A helical surface crowded with lysine, glutamate and glutamine is an awkward thing to grip. Its polar tips are comfortable in water, so a binder must repay them with hydrogen bonds or salt bridges while finding nonpolar surface along their stems and between them. Such a site, on a bacterial molybdopterin synthase catalytic subunit, was the target of an antibody Fv. Every structure and binding verdict here was computed, and none was measured.

Target sequence: MAALVEKVKKHPDYRKAGMILCHNGVVRETSSDGKTPVAGLVVTVDHEKLRQVIEKHRQMPGIIEVLAEIAENRRLAVGDDIMFLVVAGDVRANVFNAMRSLLDEVKATVTAKKEEPA

Starting antibody: VH: QVQLQQSGPRLVRPSQTLSLTCAISGDSVTNTWAAWSWIRQSPSRGLEWLGRTMYFYQQMNEYAVSVKSRITVNPDTSRNQFTLQLNSVTPEDTALYYCARFSLALGKFGLDYWGQGTLVTVSS VL: QSALTQPASVSGSPGQSITISCTGTSSDVGRLRYVTWYQQHPDKAPKVLLYYKGGGYSGVSSRFSGSKSGNTASLTISGLQAEDQADYHCSSSASRYFGVFGGGTKLTVL

Co-folded model of the target and the binder:
């Protein structure tokens, strides 16, 4: 996470940023529907789709930078980091909208999870 | 295939509002991989972006600084179209107006489908 | 004046090659990441001719090619034909604002 925030601060247009918003997805002890205990998780990433989704969100009004880092192709334990998403933009309304859109689309089209039941 | 069909008046008096409509077939105005745009063209200014509407979780607009105090672009999801309203027009707003789709797909950023154009004259 | 500079006109004879430039004028316009070229025949809407896609261009015909170096994008038309006589526009998307057009270039085929 810190390295991604430092990348944003080095952006040529960082002076126009009013907000950096960070999402840190983590493995919780129950499945996404809340019904099944989880012991571990493996995430796979469609990298072509990830590039498309990131660059599309960089075109949103007021957005300066969009960065993502996803733990892929290894077993994650409960409490481990799954992903870091970072959005920088001019005002909070634009940044909130971009992060919500980005997160929804990354989860729907970019990542797939395989949960290990406990 | 995407097609854009423009409609609206061709003569507008100074101080009035210029209104144009762009009907979309072969795509949806809510397509999250598109930004629905208005462009105008005149001999003195060439091609000029005016504004666009798009959907990212919610509906959003962007407007050129030169017109942002006078312009509104609205989608209409029920009719699958989008409109341009430009208030307080002057003869300087006389131009050929186009609607166009801007593709948000990486490697295809650009205005890939255009309407037929509407020559709008602003005069007394 | 436009933030993207194009020559006002260029000319060539059938069968020759010509190049049209599109140059950014400031560090803000140095964001020529995605320069797109449009062809416009008289009384018609512009149409997309070439896209820039990270290290290269793709388009509708092998006679049209593009390149980018520093703050300048170039369109090259090889084997000029009469139907290539048209206006040519470049456009770039700024990272957080919608795009800007160059001033346009009139190509005359002699």
């Amino acid at each position: 996470m810190a390295a991604l925030v430092e990348k944003v601060k080095k952006h040529p247009d960082y002076r126009k940023a009013g907000m950096i918003l960070c999402h840190n997805g983590v493995v919780r002890e129950t499945s996404s529907d809340g019904k099944t205990p989880v012991a571990g998780l493996v995430v796979t990433v469609d990298h072509e789709k990830l590039r498309q989704v990131i660059e599309k969100h960089r075109q949103m009004p007021g957005i300066i930078e969009v960065l993502a880092e996803i733990a892929e192709n290894r077993r994650l334990a409960v409490g481990d980091d799954i992903m870091f998403l970072v959005v920088a933009g001019d005002v909070r309304a634009n940044v909130f909208n971009a992060m919500r859109s980005l997160l929804d689309e990354v989860k729907a089209t970019v990542t797939a999870k395989k949960e290990e039941p406990a | 295939q995407v097609q854009l069909q423009q409609s609206g008046p061709r003569l507008v008096r100074p101080s009035q509002t210029l209104s144009l409509t762009c009907a979309i077939s072969g795509d949806s105005v809510t397509n999250t991989w598109a930004a629905w745009s208005w462009i105008r063209q005149s001999p003195s200014r060439g091609l000029e972006w005016l504004g666009r509407t798009m959907y990212f979780y919610q509906q959003m607009n962007e407007y050129a600084v030169s017109v942002k105090s006078r312009i509104t672009v609205n989608p209409d999801t029920s009719r699958n179209q989008f409109t341009l309203q430009l208030n307080s027009v002057t003869p300087e707003d006389t131009a050929l107006y186009y609607c166009a789709r801007f593709s948000l797909a990486l490697g295809k950023f650009g205005l890939d489908y255009w309407g037929q154009g509407t020559l709008v004259t602003v005069s007394s | 004046q436009s933030a993207l500079t194009q020559p006002a006109s260029v000319s060539g004879s059938p069968g020759q090659s010509i190049t049209i430039s599109c140059t950014g004028t400031s560090s803000d316009v140095g964001r020529l990441r995605y320069v797109t070229w449009y062809q416009q025949h008289p009384d018609k809407a512009p149409k997309v001719l070439l896209y820039y896609k990270g290290g290269g261009y793709s388009g509708v015909s092998s006679r049209f090619s593009g390149s980018k170096s520093g703050n300048t994008a170039s369109l090259t038309i090889s084997g000029l034909q009469a139907e290539d006589q048209a206006d040519y526009h470049c456009s770039s998307s700024a990272s957080r604002y919608f795009g800007v057009f160059g001033g346009g270039t009139k190509l005359t085929v002699l």

Residues were numbered sequentially along each chain, with no antibody numbering scheme. Each candidate was built on, and compared with, the current lead, initially the starting antibody.

After heavy-chain L106A, the antibody was predicted to hold the target about as tightly as the current lead did, and the edit was set aside. This CDR-H3 leucine had rested against target R51, Q52 and E55. Alanine lost R51 but kept the other contacts, including a backbone hydrogen bond to Q52, which suggested that the long side chain was dispensable.

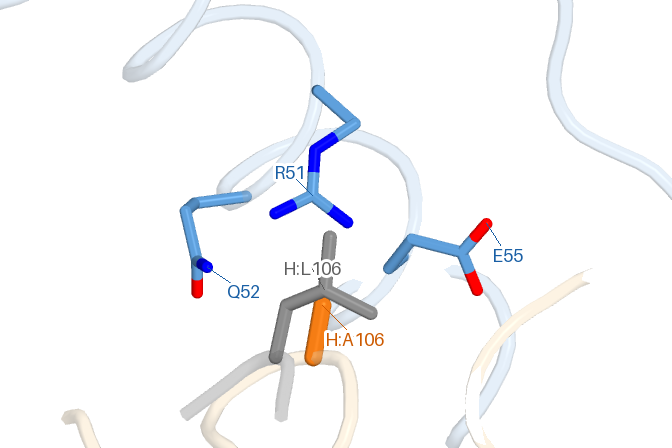
Heavy-chain L106A beside target R51, Q52 and E55, with the old side chain gray, the new one orange and target residues blue. Only one of the repeated predictions is pictured each time, with dashes for its possible hydrogen bonds; a bond that most other predictions lack is treated as absent in the text.

With heavy-chain Y57H+L104D plus light-chain S93D, predicted binding came out far weaker than for the current lead. In CDR-H2, Y57 had hydrogen-bonded to target R100 and touched S101. In CDR-H3, L104 had lain against target K56 and Q59, while S93 in CDR-L3 only grazed that glutamine. No reliable binding arrangement emerged. Burying new carboxylates may have been costly, but the blame could not be divided among the edits.

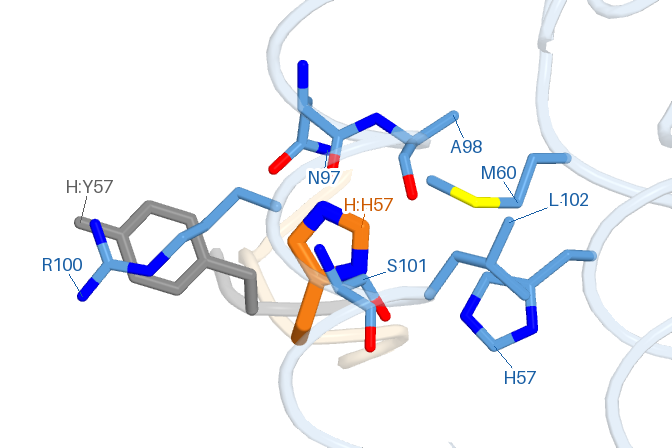
Heavy-chain Y57H, overlaid on the earlier pose, near target N97, R100 and S101.

The way I saw it, heavy-chain Y57E+L104W plus light-chain Y34K was a large loss for predicted binding. Besides altering the same two heavy-chain positions, it removed a CDR-L1 tyrosine that had touched and hydrogen-bonded to target E55. Lysine could in principle pair with that glutamate, but the complex was too uncertain to show any new contacts.

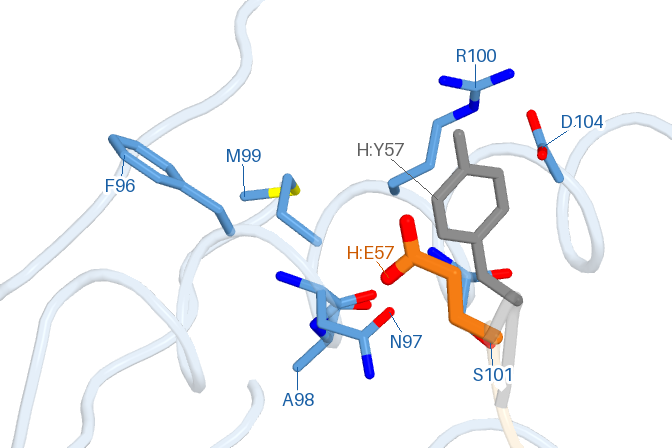
Heavy-chain Y57E, overlaid on the earlier pose, near target R100, S101 and D104.

After heavy-chain L104Y, the modelled antibody held on more loosely than the current lead did. Tyrosine met target K56 and Q59 just as leucine had, while light-chain R33 lost its salt bridge to target E55. That bridge had also vanished harmlessly with heavy-chain L106A, so a poorer fit of the larger ring against the helix seemed the likelier cause.

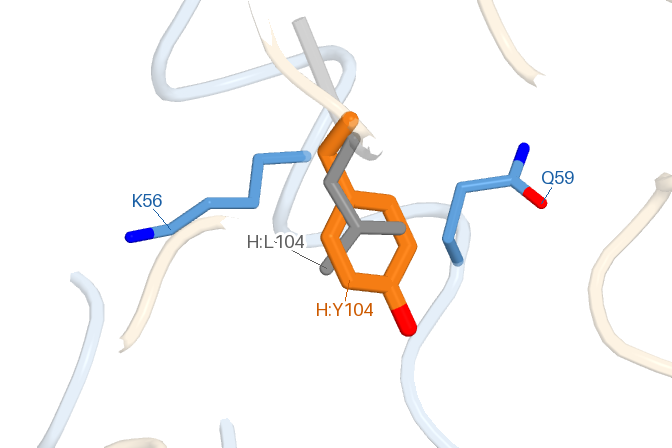
Heavy-chain L104Y beside target K56 and Q59.

With heavy-chain Y57T, computed binding came out about equal to the current lead's. Threonine stayed against target S101 but gave up R100, hydrogen bond included. Heavy-chain Q58 also stopped packing against target N97, as did light-chain R96 against target K16. The tyrosine apparently contributed less than its contacts implied, perhaps because water serves an arginine nearly as well.

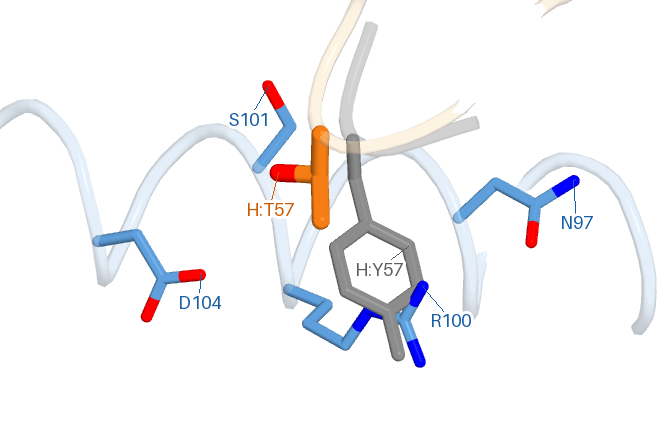
Heavy-chain Y57T among target N97, R100, S101 and D104.

As I read the prediction, light-chain R31Y was a non-event for binding. This CDR-L1 arginine had no stable partner, and tyrosine reached target P12 in a loop. Aromatic rings often sit well on proline, but light-chain R96 lost its packing against target K16, possibly cancelling any benefit.

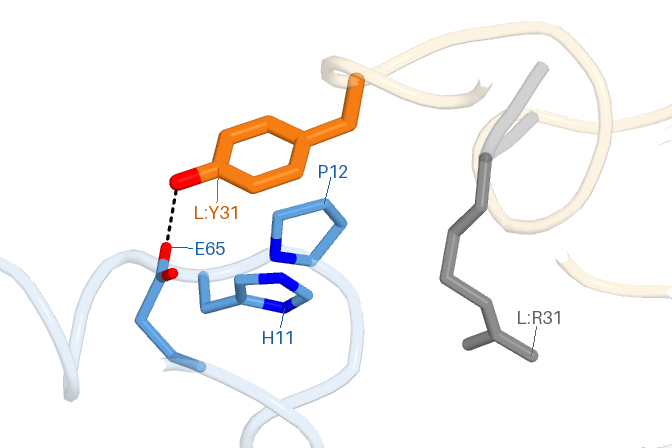
Light-chain R31Y near target H11, P12 and E65, with the old antibody overlaid on the new pose.

After heavy-chain Q59W, the antibody was predicted to grip more tightly than the current lead, and this candidate took its place. Neither glutamine nor tryptophan at this CDR-H2 position touched the target consistently. Elsewhere, light-chain D28 gained a salt bridge to target K16, but that had also appeared with heavy-chain L106A to no advantage. The contacts therefore left the gain unexplained, although tryptophan might have steadied its own loop.

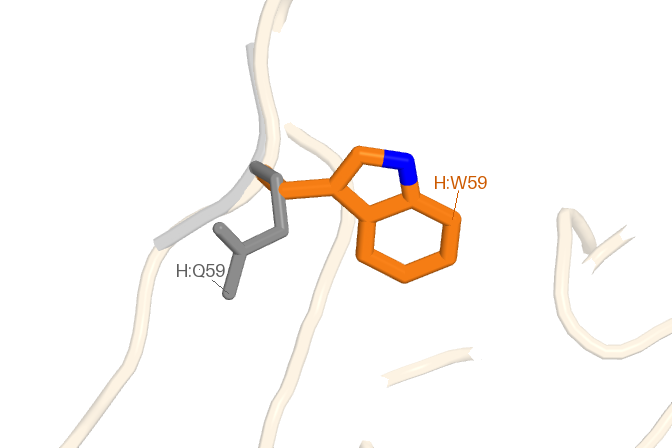
Heavy-chain Q59W, with no target residue near enough to draw.

With heavy-chain W33L, predicted binding came out far weaker than for the new lead. The CDR-H1 tryptophan had spanned target Q52, V53 and K56, and with leucine the antibody could not be placed reliably. Since this edit came alone, it suggested that hydrophobicity was insufficient and that a broad ring was needed to cover this turn of helix.

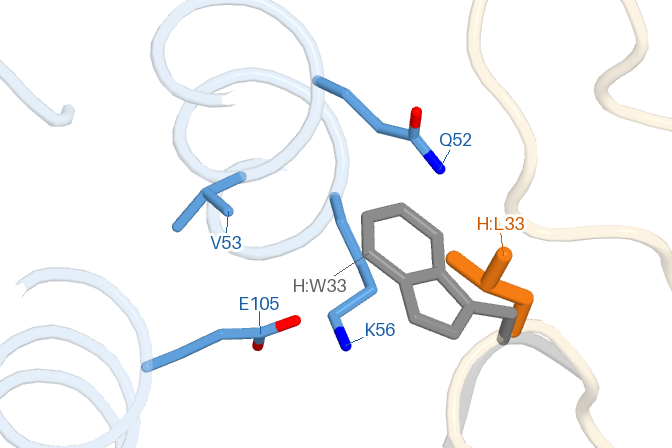
Heavy-chain W33L beside target Q52, V53, K56 and E105.

To my eye, heavy-chain Y57T, now alongside Q59W, made no real difference to computed binding. Threonine again left target R100 and kept S101, this time adding a hydrogen bond to target N97. A small hydroxyl-bearing residue had thus stood in for tyrosine in two backgrounds, though neither candidate was kept.

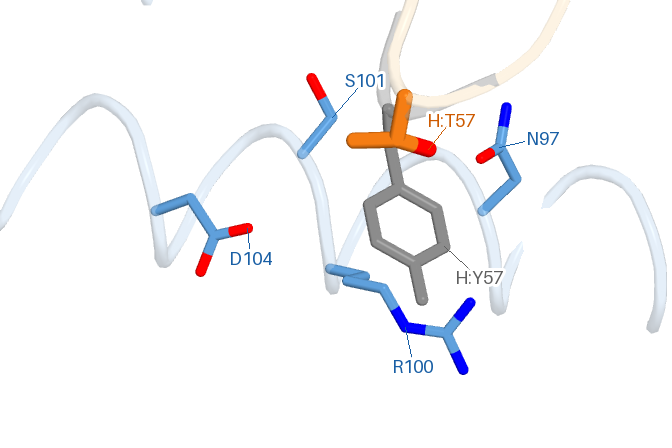
Heavy-chain Y57T near target N97, R100, S101 and D104.

After heavy-chain W33Q+Y57E+L106G, the antibody was expected to hold on far more loosely than the current lead, and no trustworthy complex emerged. Losing the tryptophan over target Q52, V53 and K56 could have sufficed, judging from W33L. Glutamate near target D104 and a flexible glycine in CDR-H3 were further possible costs, neither tested alone.

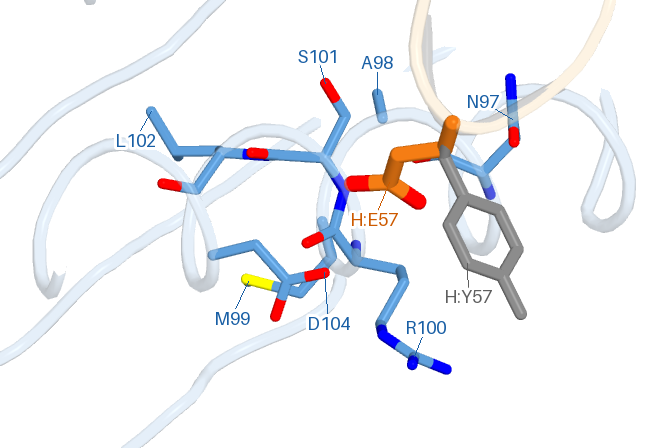
Heavy-chain Y57E, overlaid on the earlier pose, among target N97, R100, S101 and D104.

With heavy-chain L104W, modelled binding came out far weaker than for the current lead. Leucine's seat on target K56 and Q59 gave way to an unresolved arrangement. Tyrosine had hurt here and tryptophan hurt more, pointing to limited room. This edit could also have accounted for the earlier combination that contained it.

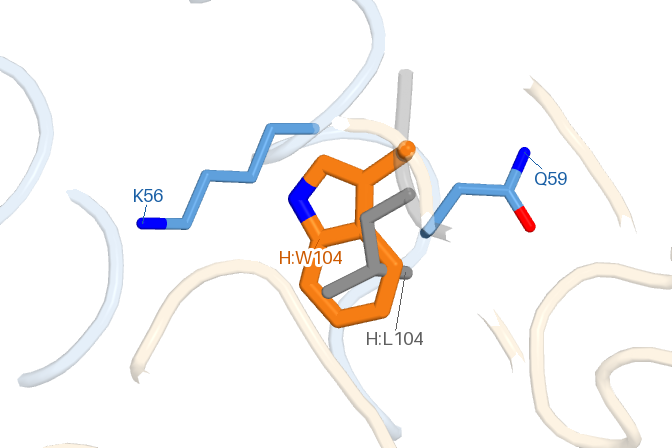
Heavy-chain L104W beside target K56 and Q59.

The way I saw it, light-chain S95Y left predicted binding about where the current lead had it. The CDR-L3 serine had only brushed target R58, M60 and I63, whereas tyrosine settled against target H11. The added contact brought no evident reward, and serine stayed.

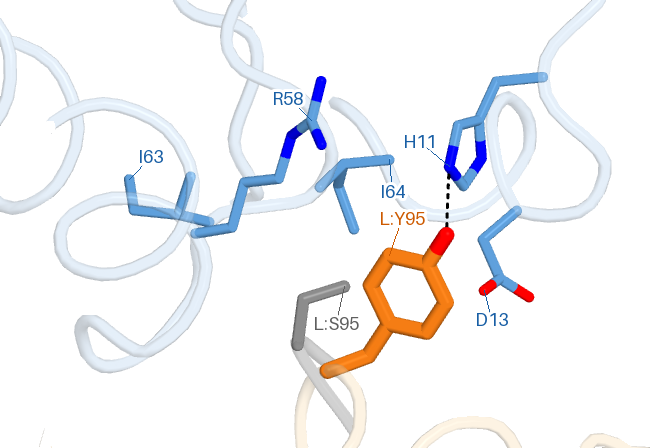
Light-chain S95Y near target H11, D13, R58 and I63.

After heavy-chain Y57S+A105T+L106A, the antibody was predicted to hold on more tightly than the current lead, and all three edits were carried forward. Serine kept target S101 and exchanged tyrosine's hydrogen bond to R100 for one to target D104, a natural acceptor for a hydroxyl. In CDR-H3, T105 merely skimmed target Q52, as alanine had, while A106 retained the backbone bond to Q52 and contact with E55.

Neighbours shifted too. Heavy-chain Q58 traded packing for a hydrogen bond to target N97, while heavy-chain F56 lost a backbone bond to that residue. Light-chain R33 bonded to target H11, and light-chain R96 no longer crowded the positive charge of target K16. Smaller side chains may have let the antibody reseat, but no single edit could claim the credit.

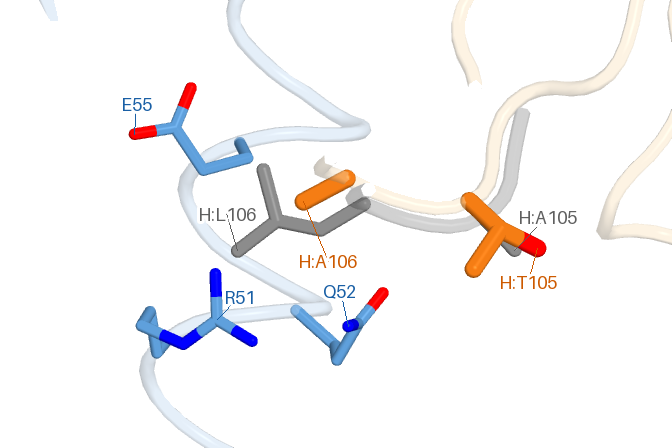
Heavy-chain A105T+L106A beside target R51, Q52 and E55.

With light-chain S95G, computed binding came out about level with the current lead, which stayed. Serine had by now acquired a hydrogen bond to target K16. Glycine lost it and only grazed target M60 and G62, and the bond from light-chain R33 to target H11 disappeared too. Neither bond seemed essential.

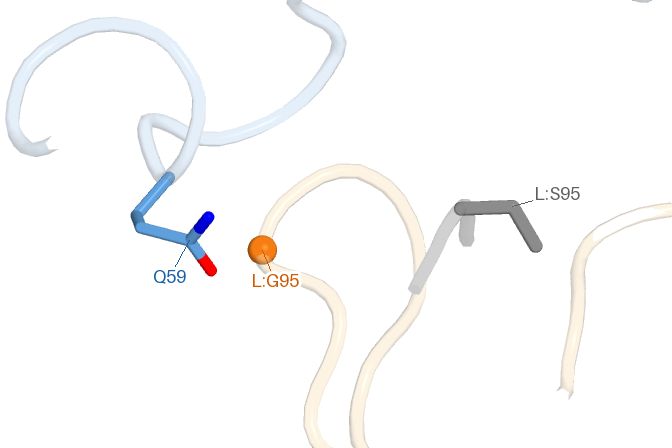
Light-chain S95G near target Q59, with the old antibody overlaid on the new pose.

By my reading, heavy-chain L111F plus light-chain R31Y+S95G was a large loss for predicted binding. In the current lead, light-chain R31 lay against target P12 and formed a salt bridge with D13, and tyrosine kept neither contact. Glycine again gave up target K16, while heavy-chain position 111 in CDR-H3 had no lasting target contact before or after. Both light-chain edits had been tolerated singly, but R31Y was tested before the arginine had a partner. The lost bridge, or phenylalanine disturbing CDR-H3, could have explained the drop.

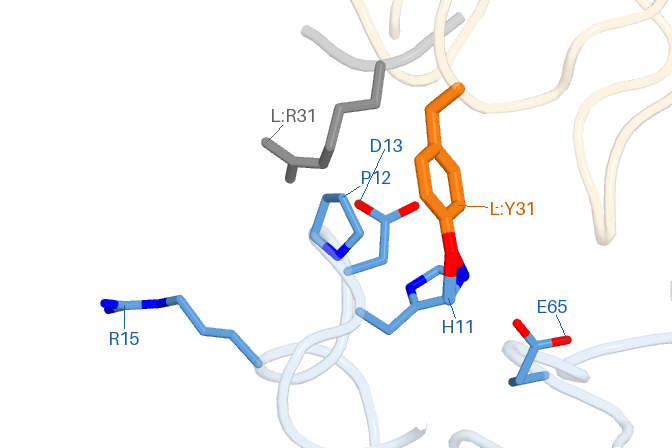
Light-chain R31Y near target H11, P12, D13 and R15.

The best design overall carried heavy-chain Y57S+Q59W+A105T+L106A and an unchanged light chain. Its interface was modelled confidently, and its predicted binding was far better than the starting antibody's.

Final antibody: VH: QVQLQQSGPRLVRPSQTLSLTCAISGDSVTNTWAAWSWIRQSPSRGLEWLGRTMYFSQWMNEYAVSVKSRITVNPDTSRNQFTLQLNSVTPEDTALYYCARFSLTAGKFGLDYWGQGTLVTVSS VL: QSALTQPASVSGSPGQSITISCTGTSSDVGRLRYVTWYQQHPDKAPKVLLYYKGGGYSGVSSRFSGSKSGNTASLTISGLQAEDQADYHCSSSASRYFGVFGGGTKLTVL

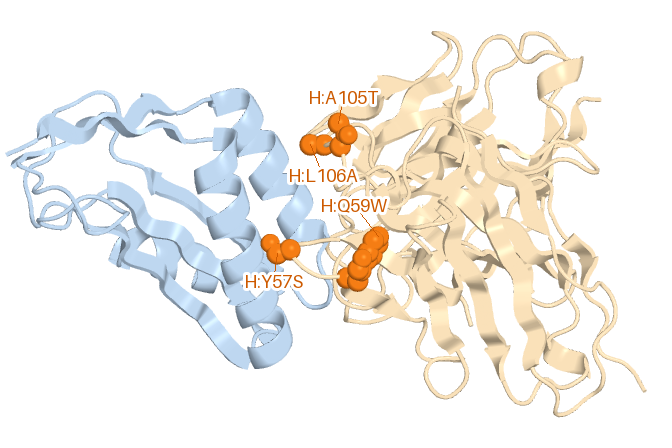
The final complex, with the target pale blue, the antibody pale orange and side chains differing from the start as orange spheres.

Taken together, the predictions favored a heavy-chain grip on the target helix running through Q52 to Q59, with a broad aromatic at W33, a modest aliphatic at L104 and a backbone hydrogen bond from position 106, where alanine sufficed. Heavy-chain F56 and F109 also lined that helix, and heavy-chain M54 and M60 covered target P61, though none of these was varied. The predictions also preferred tryptophan at heavy-chain 59 and, as a set, serine, threonine and alanine at heavy-chain 57, 105 and 106. On the light chain, they supported keeping R31 once it paired with target D13, while position 95 was forgiving. They argued against shrinking heavy-chain W33, putting aromatic bulk at heavy-chain 104 and, less certainly because it was tried only in combinations, adding new charges to the contact surface.